User: This site on bacterial valyl-tRNA synthetase mixes strands with loops, and greasy side chains with charged ones. How can a nanobody cover it without burying polar groups unpaired?

Target: MADDLGSDAPHLPTPAQIEAYGNGGFRFGGMSHRGSLLCFPDGMWAWPVASMADVSERTLAQVFARGETLDVFLIGAGRDPALLPQRLRALFHDHSISVDVMTTGAAVRTYNVLLAENRRAGVGLIAVD

Starting nanobody: QVQLQESGGGLVMTGGSLRLSCAVSGRISDSYAVAWFRQAPGKEREFVSGMDWKGQFWYSADSVKDRFTISRDKTKNTVYLQMNSLKPEDTAVYYCAAGLYKNALTLVEPAEYEYWGQGTQVTVSS

Predicted complex (target, then binder):
Amino acid sequence: MADDLGSDAPHLPTPAQIEAYGNGGFRFGGMSHRGSLLCFPDGMWAWPVASMADVSERTLAQVFARGETLDVFLIGAGRDPALLPQRLRALFHDHSISVDVMTTGAAVRTYNVLLAENRRAGVGLIAVD
Amino acid sequence: QVQLQESGGGLVMTGGSLRLSCAVSGRISDSYAVAWFRQAPGKEREFVSGMDWKGQFWYSADSVKDRFTISRDKTKNTVYLQMNSLKPEDTAVYYCAAGLYKNALTLVEPAEYEYWGQGTQVTVSS
């Protein structure tokens, strides 16, 4: 696999505020992560997504597996405006998860607020330079 | 089996720099982490810096985070510790270790590492 998806272990088995982003990565919990990031109330993982074109039922599988524990999922789509295909919106609806798509910076700020409020929220953050 | 060999230790003046190398013999799974630990006389072994073998994630102890940088050369199966602005309190035997990467919270625990090098002495003089 070109994406090296051999490990299912989270980088952090708890949520953490996103302290910084840019230069192709993120900082959280005092740690550094290269690439895109997938965050839930139960942990933080690498996300093998480089652009919205990589967002699919497969790369969202961890999100849909959490349909009973998530109310909202944010997608930080990078620098540019992006639309989520209607088929994927229907999947979020079928799992009773609200979905919002925004820039990565907006998603970081919004997720940090939701995390501080103990909301049942997740975020997928596409890394930007 | 995996074998680890440290090198690059020595005597250096306060404020100086050293680069430690950890050569890995054998094959390490992408599910592994590699970390540097150190042990001064009369003290317990302590975590210095670690990273996953894929190179996506890294972490350094607060006492060294602005001065030491862990990195990896994929083509040479070698992990490095660049140590800058060295202080006398950095004097220790430095060990390279490898073990299954579980998460960031266990990266600092010596008990999580199954392979260890023999150690290399770093001495920082005034």
């Amino acid at each position: 696999m070109a994406d090296d998806l051999g490990s299912d272990a989270p980088h952090l088995p708890t949520p953490a505020q996103i302290e910084a982003y840019g230069n192709g990565g993120f900082r959280f919990g005092g740690m550094s992560h290269r690439g895109s990031l997938l965050c839930f109330p139960d942990g933080m993982w690498a996300w093998p997504v480089a652009s919205m074109a990589d967002v699919s039922e497969r790369t969202l599988a961890q999100v849909f597996a959490r349909g009973e524990t998530l109310d909202v999922f944010l997608i930080g789509a990078g620098r540019d405006p992006a639309l989520l295909p209607q088929r994927l919106r229907a999947l979020f609806h079928d799992h009773s998860i609200s979905v919002d798509v925004m820039t990565t910076g907006a998603a970081v700020r919004t997720y940090n607020v939701l995390l501080a409020e103990n909301r049942r929220a997740g975020v997928g953050l596409i890394a930007v330079d | 089996q995996v074998q680890l060999q440290e090198s690059g230790g020595g005597l250096v003046m306060t404020g100086g720099s050293l680069r430690l190398s950890c050569a890995v013999s054998g094959r390490i799974s992408d599910s592994y982490a590699v970390a540097w630990f150190r042990q001064a006389p009369g003290k317990e072994r302590e975590f210095v810096s670690g990273m996953d073998w894929k190179g996506q994630f890294w972490y350094s102890a607060d006492s060294v985070k602005d001065r030491f940088t862990i990195s990896r050369d994929k083509t040479k199966n070698t992990v490095y510790l660049q140590m800058n602005s060295l202080k006398p309190e950095d004097t220790a035997v430095y060990y390279c270790a490898a073990g299954l990467y579980k998460n960031a919270l266990t990266l600092v625990e010596p008990a999580e590492y199954e392979y260890w090098g023999q150690g290399t002495q770093v001495t920082v003089s005034s």

Model: It has to replace the hydrogen bonds that water provides. Initially, binder Gln56 and Trp58 in CDR2 pair their backbones with target Arg34 and Ser32, while Ala104 in CDR3 does so with target His11. Numbering is sequential along each chain, with no antibody scheme. All structures and binding effects here are computed, not measured.

User: What does the replacement D52N do in CDR2?

Model: It is predicted to improve binding. Binder Asp52 has no lasting target contact, whereas Asn52 grazes target His11, and binder Trp58 gains packing on target His33. Shedding a negative charge at the interface rim may help. This becomes the baseline.

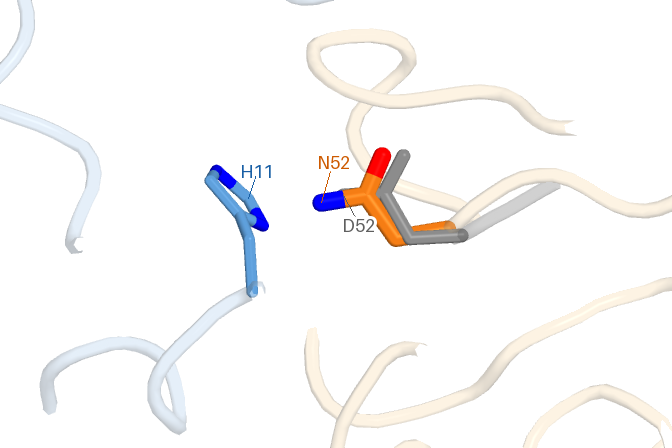
D52N beside target His11, with the old side chain gray, the new one orange and the target blue. Here and below, any dashes link polar atoms that lie close in one sampled model; a bond that most other predictions lack is treated as absent in the text.

User: And W53R, next door?

Model: Predicted affinity is lower, so Trp53 stays. Neither side chain holds a target contact. Binder Lys54 gains packing on target Asp8, but Trp58 loses its hydrogen bond to target Ser32. Perhaps the tryptophan supports CDR2's shape.

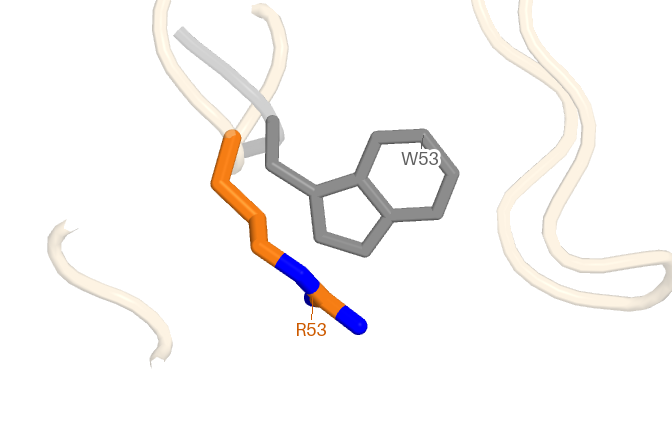
W53R, with no target residue close enough to draw.

User: What about Q56A?

Model: The variant is far less likely to bind, by the model, and cannot be placed reliably. Binder Gln56 bonds to target Arg34 through its backbone, which alanine also has, so the contacts don't explain the drop. The baseline stands.

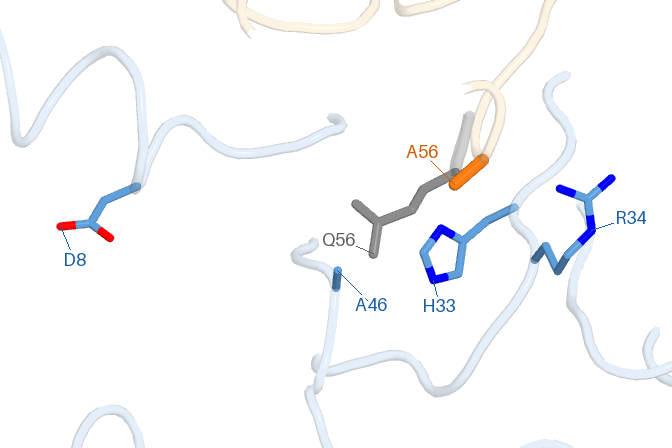
Q56A with target Asp8, His33, Arg34 and Ala46.

User: How do N52H, F57L and Y101G fare together?

Model: They are predicted to impair binding and are dropped. Binder His52 still brushes target His11, but Leu57 misses target Phe28, which Phe57 reaches. In CDR3, Gly101 loses tyrosine's hydrogen bond to His11, and Trp58's bond to target Ser32 also goes. No single replacement can be blamed.

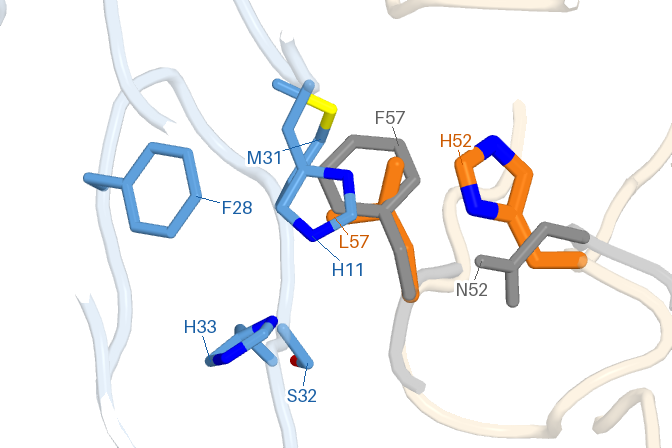
F57L and N52H with target His11, Phe28, Met31, Ser32 and His33.

User: What happens with Q56D?

Model: Predicted affinity is about the same, leaving the baseline in place. Binder Asp56 keeps the Arg34 pairing and adds packing and a backbone hydrogen bond with target His33. Trp58's lost bond to target Ser32 may offset that gain.

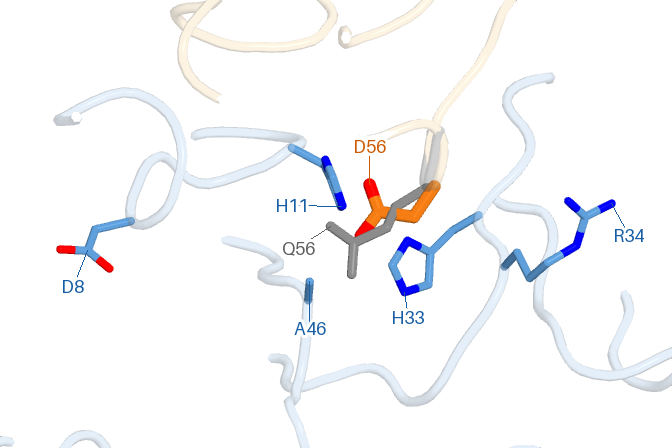
Q56D with target Asp8, His11, His33, Arg34 and Ala46.

User: And Q56D with K102R and N103H in CDR3?

Model: Predicted binding hardly changes, and none is kept. Binder Asp56 again engages target His33, while Trp58 loses its packing there. Arg102, like lysine, only skims target Ala9 and Pro10. The larger His103 rests on Pro10 as well as Pro13, without a net benefit.

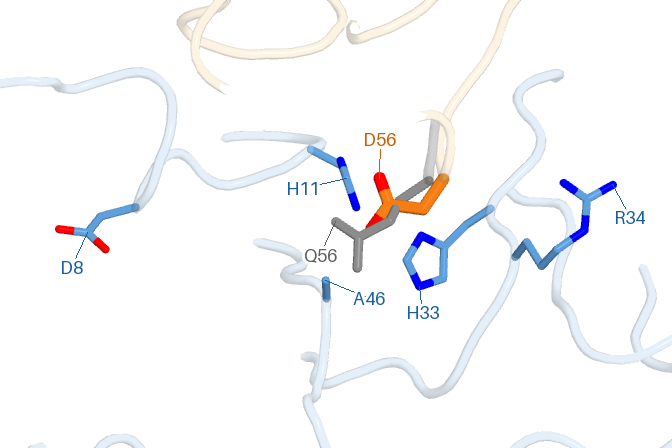
Q56D amid target Asp8, His11, His33, Arg34 and Ala46.

User: What do Y101D and L105N do?

Model: They are predicted to destabilize the complex severely, leaving no dependable pose, and are discarded. In the baseline, binder Tyr101 hydrogen-bonds to target His11 and Leu105 lies against target Pro13. Small polar side chains plausibly lack tyrosine's reach and leucine's greasy surface.

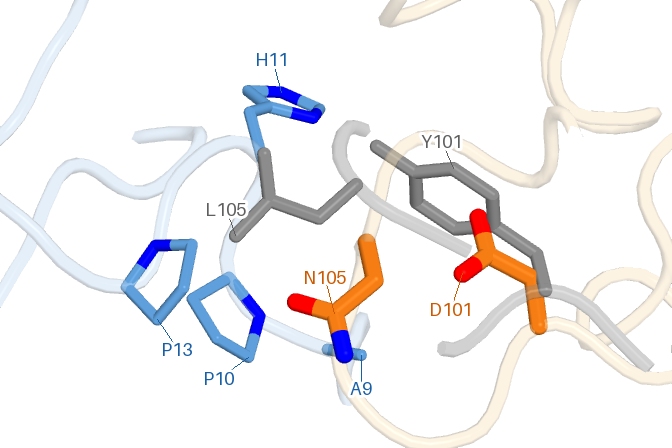
L105N and Y101D laid onto the earlier pose, with target Ala9, Pro10, His11 and Pro13.

User: How about I28L, Q56D and T106Y?

Model: This variant is more likely to bind, by the model, and becomes the baseline. Binder Asp56 adds its target His33 contacts, and Trp58 gives up packing there. Binder positions 28 in CDR1 and 106 in CDR3 have no stable target contact before or after. Since Q56D alone is neutral, the contacts leave the gain unexplained.

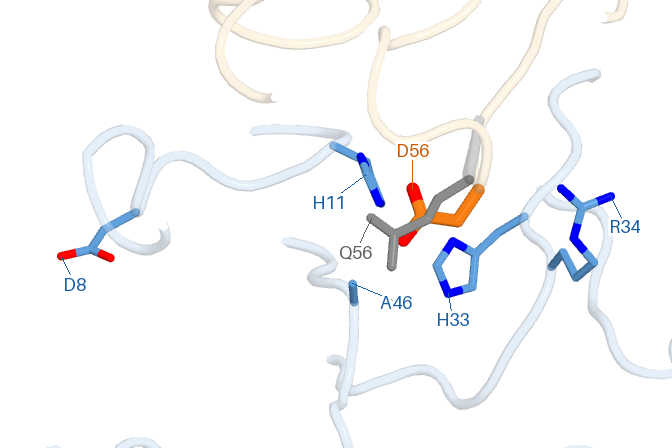
Q56D near target Asp8, His11, His33, Arg34 and Ala46.

User: What comes of S31Q, W53R and E114Y?

Model: Predicted affinity falls, so the baseline holds. In CDR1, binder Ser31 grazes target Asp3 and Ser7, whereas Gln31 packs on Leu5. Binder Phe57 gains target His33, while positions 53 and 114 remain without steady contacts. W53R, unfavorable alone, may outweigh the added packing.

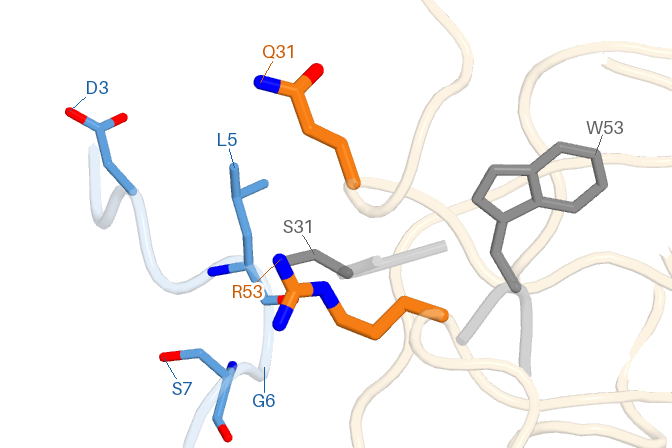
S31Q and W53R with target Asp3, Leu5, Gly6 and Ser7.

User: And V34M, W53R and Y101S?

Model: These are predicted to impair binding greatly and are left behind. Binder Ser101 loses both tyrosine's hydrogen bond and its packing on target His11. Binder position 34 stays off the target, Arg53 brushes target Gly6, and Trp58 regains target His33. The larger drop than with W53R alone suggests a cost from losing Tyr101, though V34M could contribute.

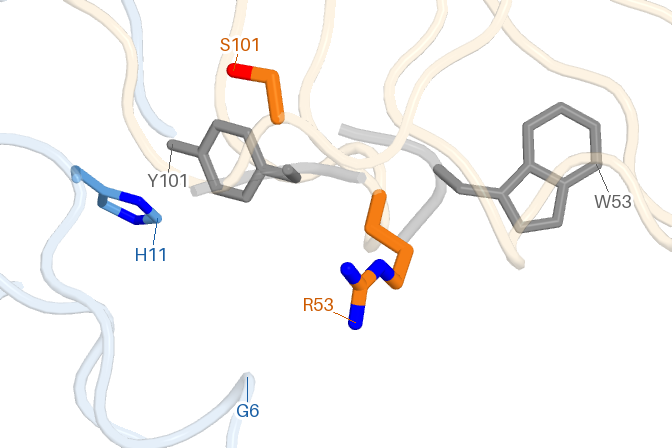
Y101S and W53R with target Gly6 and His11.

User: What about F57S with Y101N?

Model: The pair is far less likely to bind, by the model, with no trustworthy pose, and is set aside. Binder Phe57 covers target His11, Phe28 and Met31, and Tyr101 also meets His11. Removing both rings probably leaves that patch poorly covered.

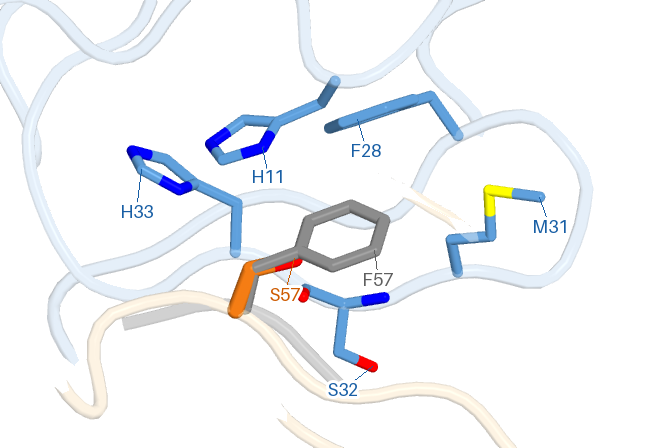
F57S laid onto the earlier pose, with target His11, Phe28, Met31, Ser32 and His33.

User: And F57S with D56T?

Model: Predicted affinity is much lower, with no reliable pose, so the baseline remains. Serine seems too small and polar for the patch under binder Phe57. However, branched threonine might also disturb position 56's backbone bonds to target His33 and Arg34.

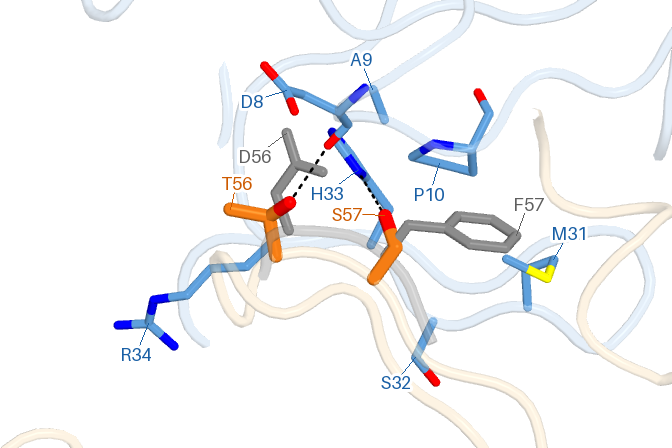
F57S and D56T with target Asp8, Ala9, Pro10, Met31, Ser32, His33 and Arg34.

User: How do F57L and N103G fare?

Model: They are predicted to stabilize the complex, and both enter the baseline. Here binder Leu57 keeps phenylalanine's contacts with target His11, Phe28 and Met31, suggesting that a nonaromatic hydrophobe suffices. Gly103's light contacts shift from target Pro13 to Ala9, retaining Pro10 and His11, and Trp58 regains target His33. The credit cannot be divided.

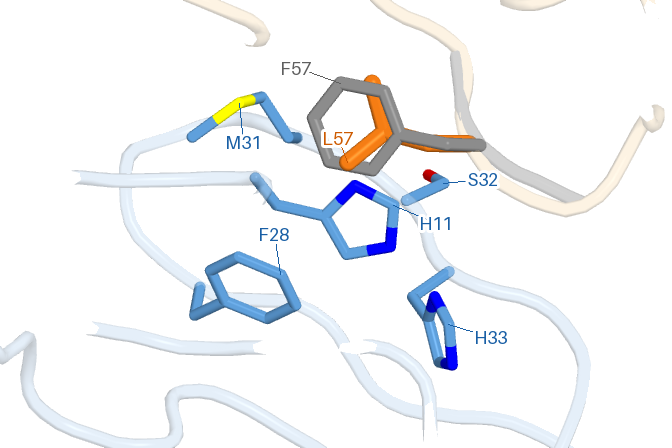
F57L with target His11, Phe28, Met31, Ser32 and His33.

User: What do L57M, W58P and G103N do?

Model: They are predicted to destabilize the complex greatly and are not kept. The binder adopts a different pose, and all three positions lose their contacts. Proline lacks the backbone NH used in strand pairing, so it plausibly breaks binder Trp58's link to target Ser32, besides removing the ring that covers Ser32, His33 and Arg34.

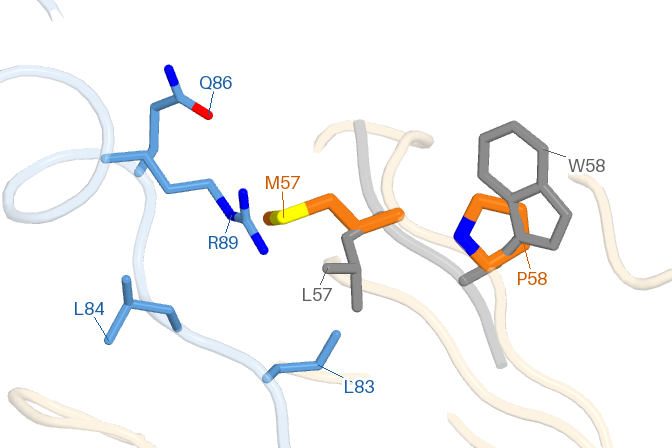
L57M and W58P, with the old binder laid onto the new pose, near target Leu83, Leu84, Gln86 and Arg89.

User: And D56E, W58Y and K102R?

Model: Predicted affinity is essentially unchanged, as is the baseline. Binder Glu56 keeps aspartate's contacts and also reaches target Ala46. Tyr58 preserves the Ser32 backbone pairing and the Arg34 packing, trading its other packing for a hydrogen bond to Arg34. Arg102 still just skims target Ala9 and Pro10.

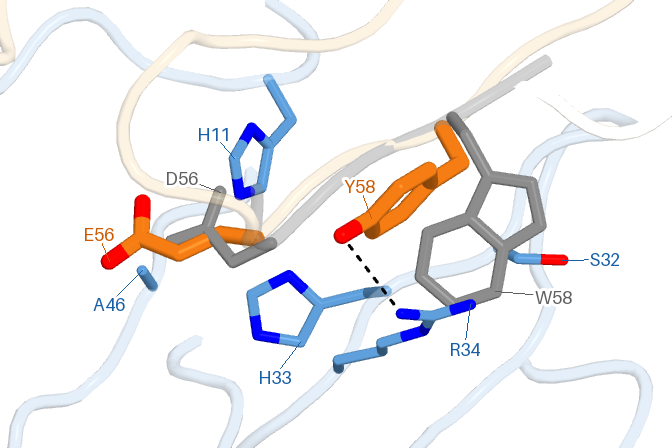
D56E and W58Y with target His11, Ser32, His33, Arg34 and Ala46.

User: What about L57F with Y101L?

Model: This round is predicted to impair binding sharply, yields no dependable pose and is not adopted. Binder Phe57 fits earlier baselines, so suspicion falls on Y101L. Leucine can pack, but its side chain cannot supply tyrosine's hydrogen bond to target His11.

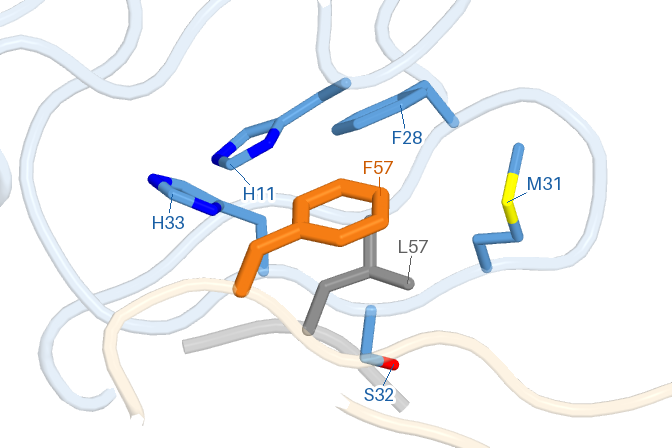
L57F with target His11, Phe28, Met31, Ser32 and His33.

User: Which design is best overall?

Model: The one carrying I28L, D52N, Q56D, F57L, N103G and T106Y. Its predicted affinity is far higher than the start's, and its interface is modelled with confidence.

Final nanobody: QVQLQESGGGLVMTGGSLRLSCAVSGRLSDSYAVAWFRQAPGKEREFVSGMNWKGDLWYSADSVKDRFTISRDKTKNTVYLQMNSLKPEDTAVYYCAAGLYKGALYLVEPAEYEYWGQGTQVTVSS

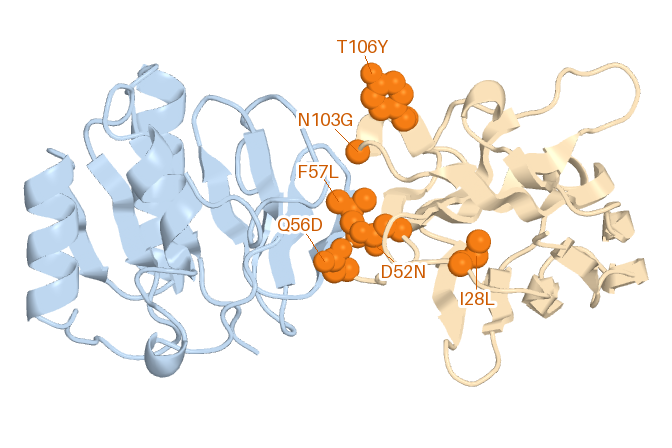
The final complex, target pale blue and binder pale orange, with side chains that differ from the start as orange spheres.

User: So what does this target want?

Model: The predictions favor a CDR2 that pairs its backbone with target Ser32 to Arg34. Binder position 56 accepts Asp, Gln or Glu. Position 57 suits Leu or Phe against target His11, Phe28 and Met31, and position 58 suits Trp or Tyr. Alongside, binder Lys54 forms a salt bridge with target Asp8, Tyr59 covers target Gly30 and Met31, and neutral Asn is preferred to Asp at binder position 52.

In CDR3, they favor Tyr101 packing on and hydrogen-bonding to target His11. Every variant lacking it fares worse, though each carries other replacements. Binder Ala104 adds a backbone bond to His11, and hydrophobic Leu105 covers target Leu12 and Pro13.

They disfavor Arg53 and Ala56 in the binder and, on evidence from combined replacements, Ser57, Pro58 and Asn105.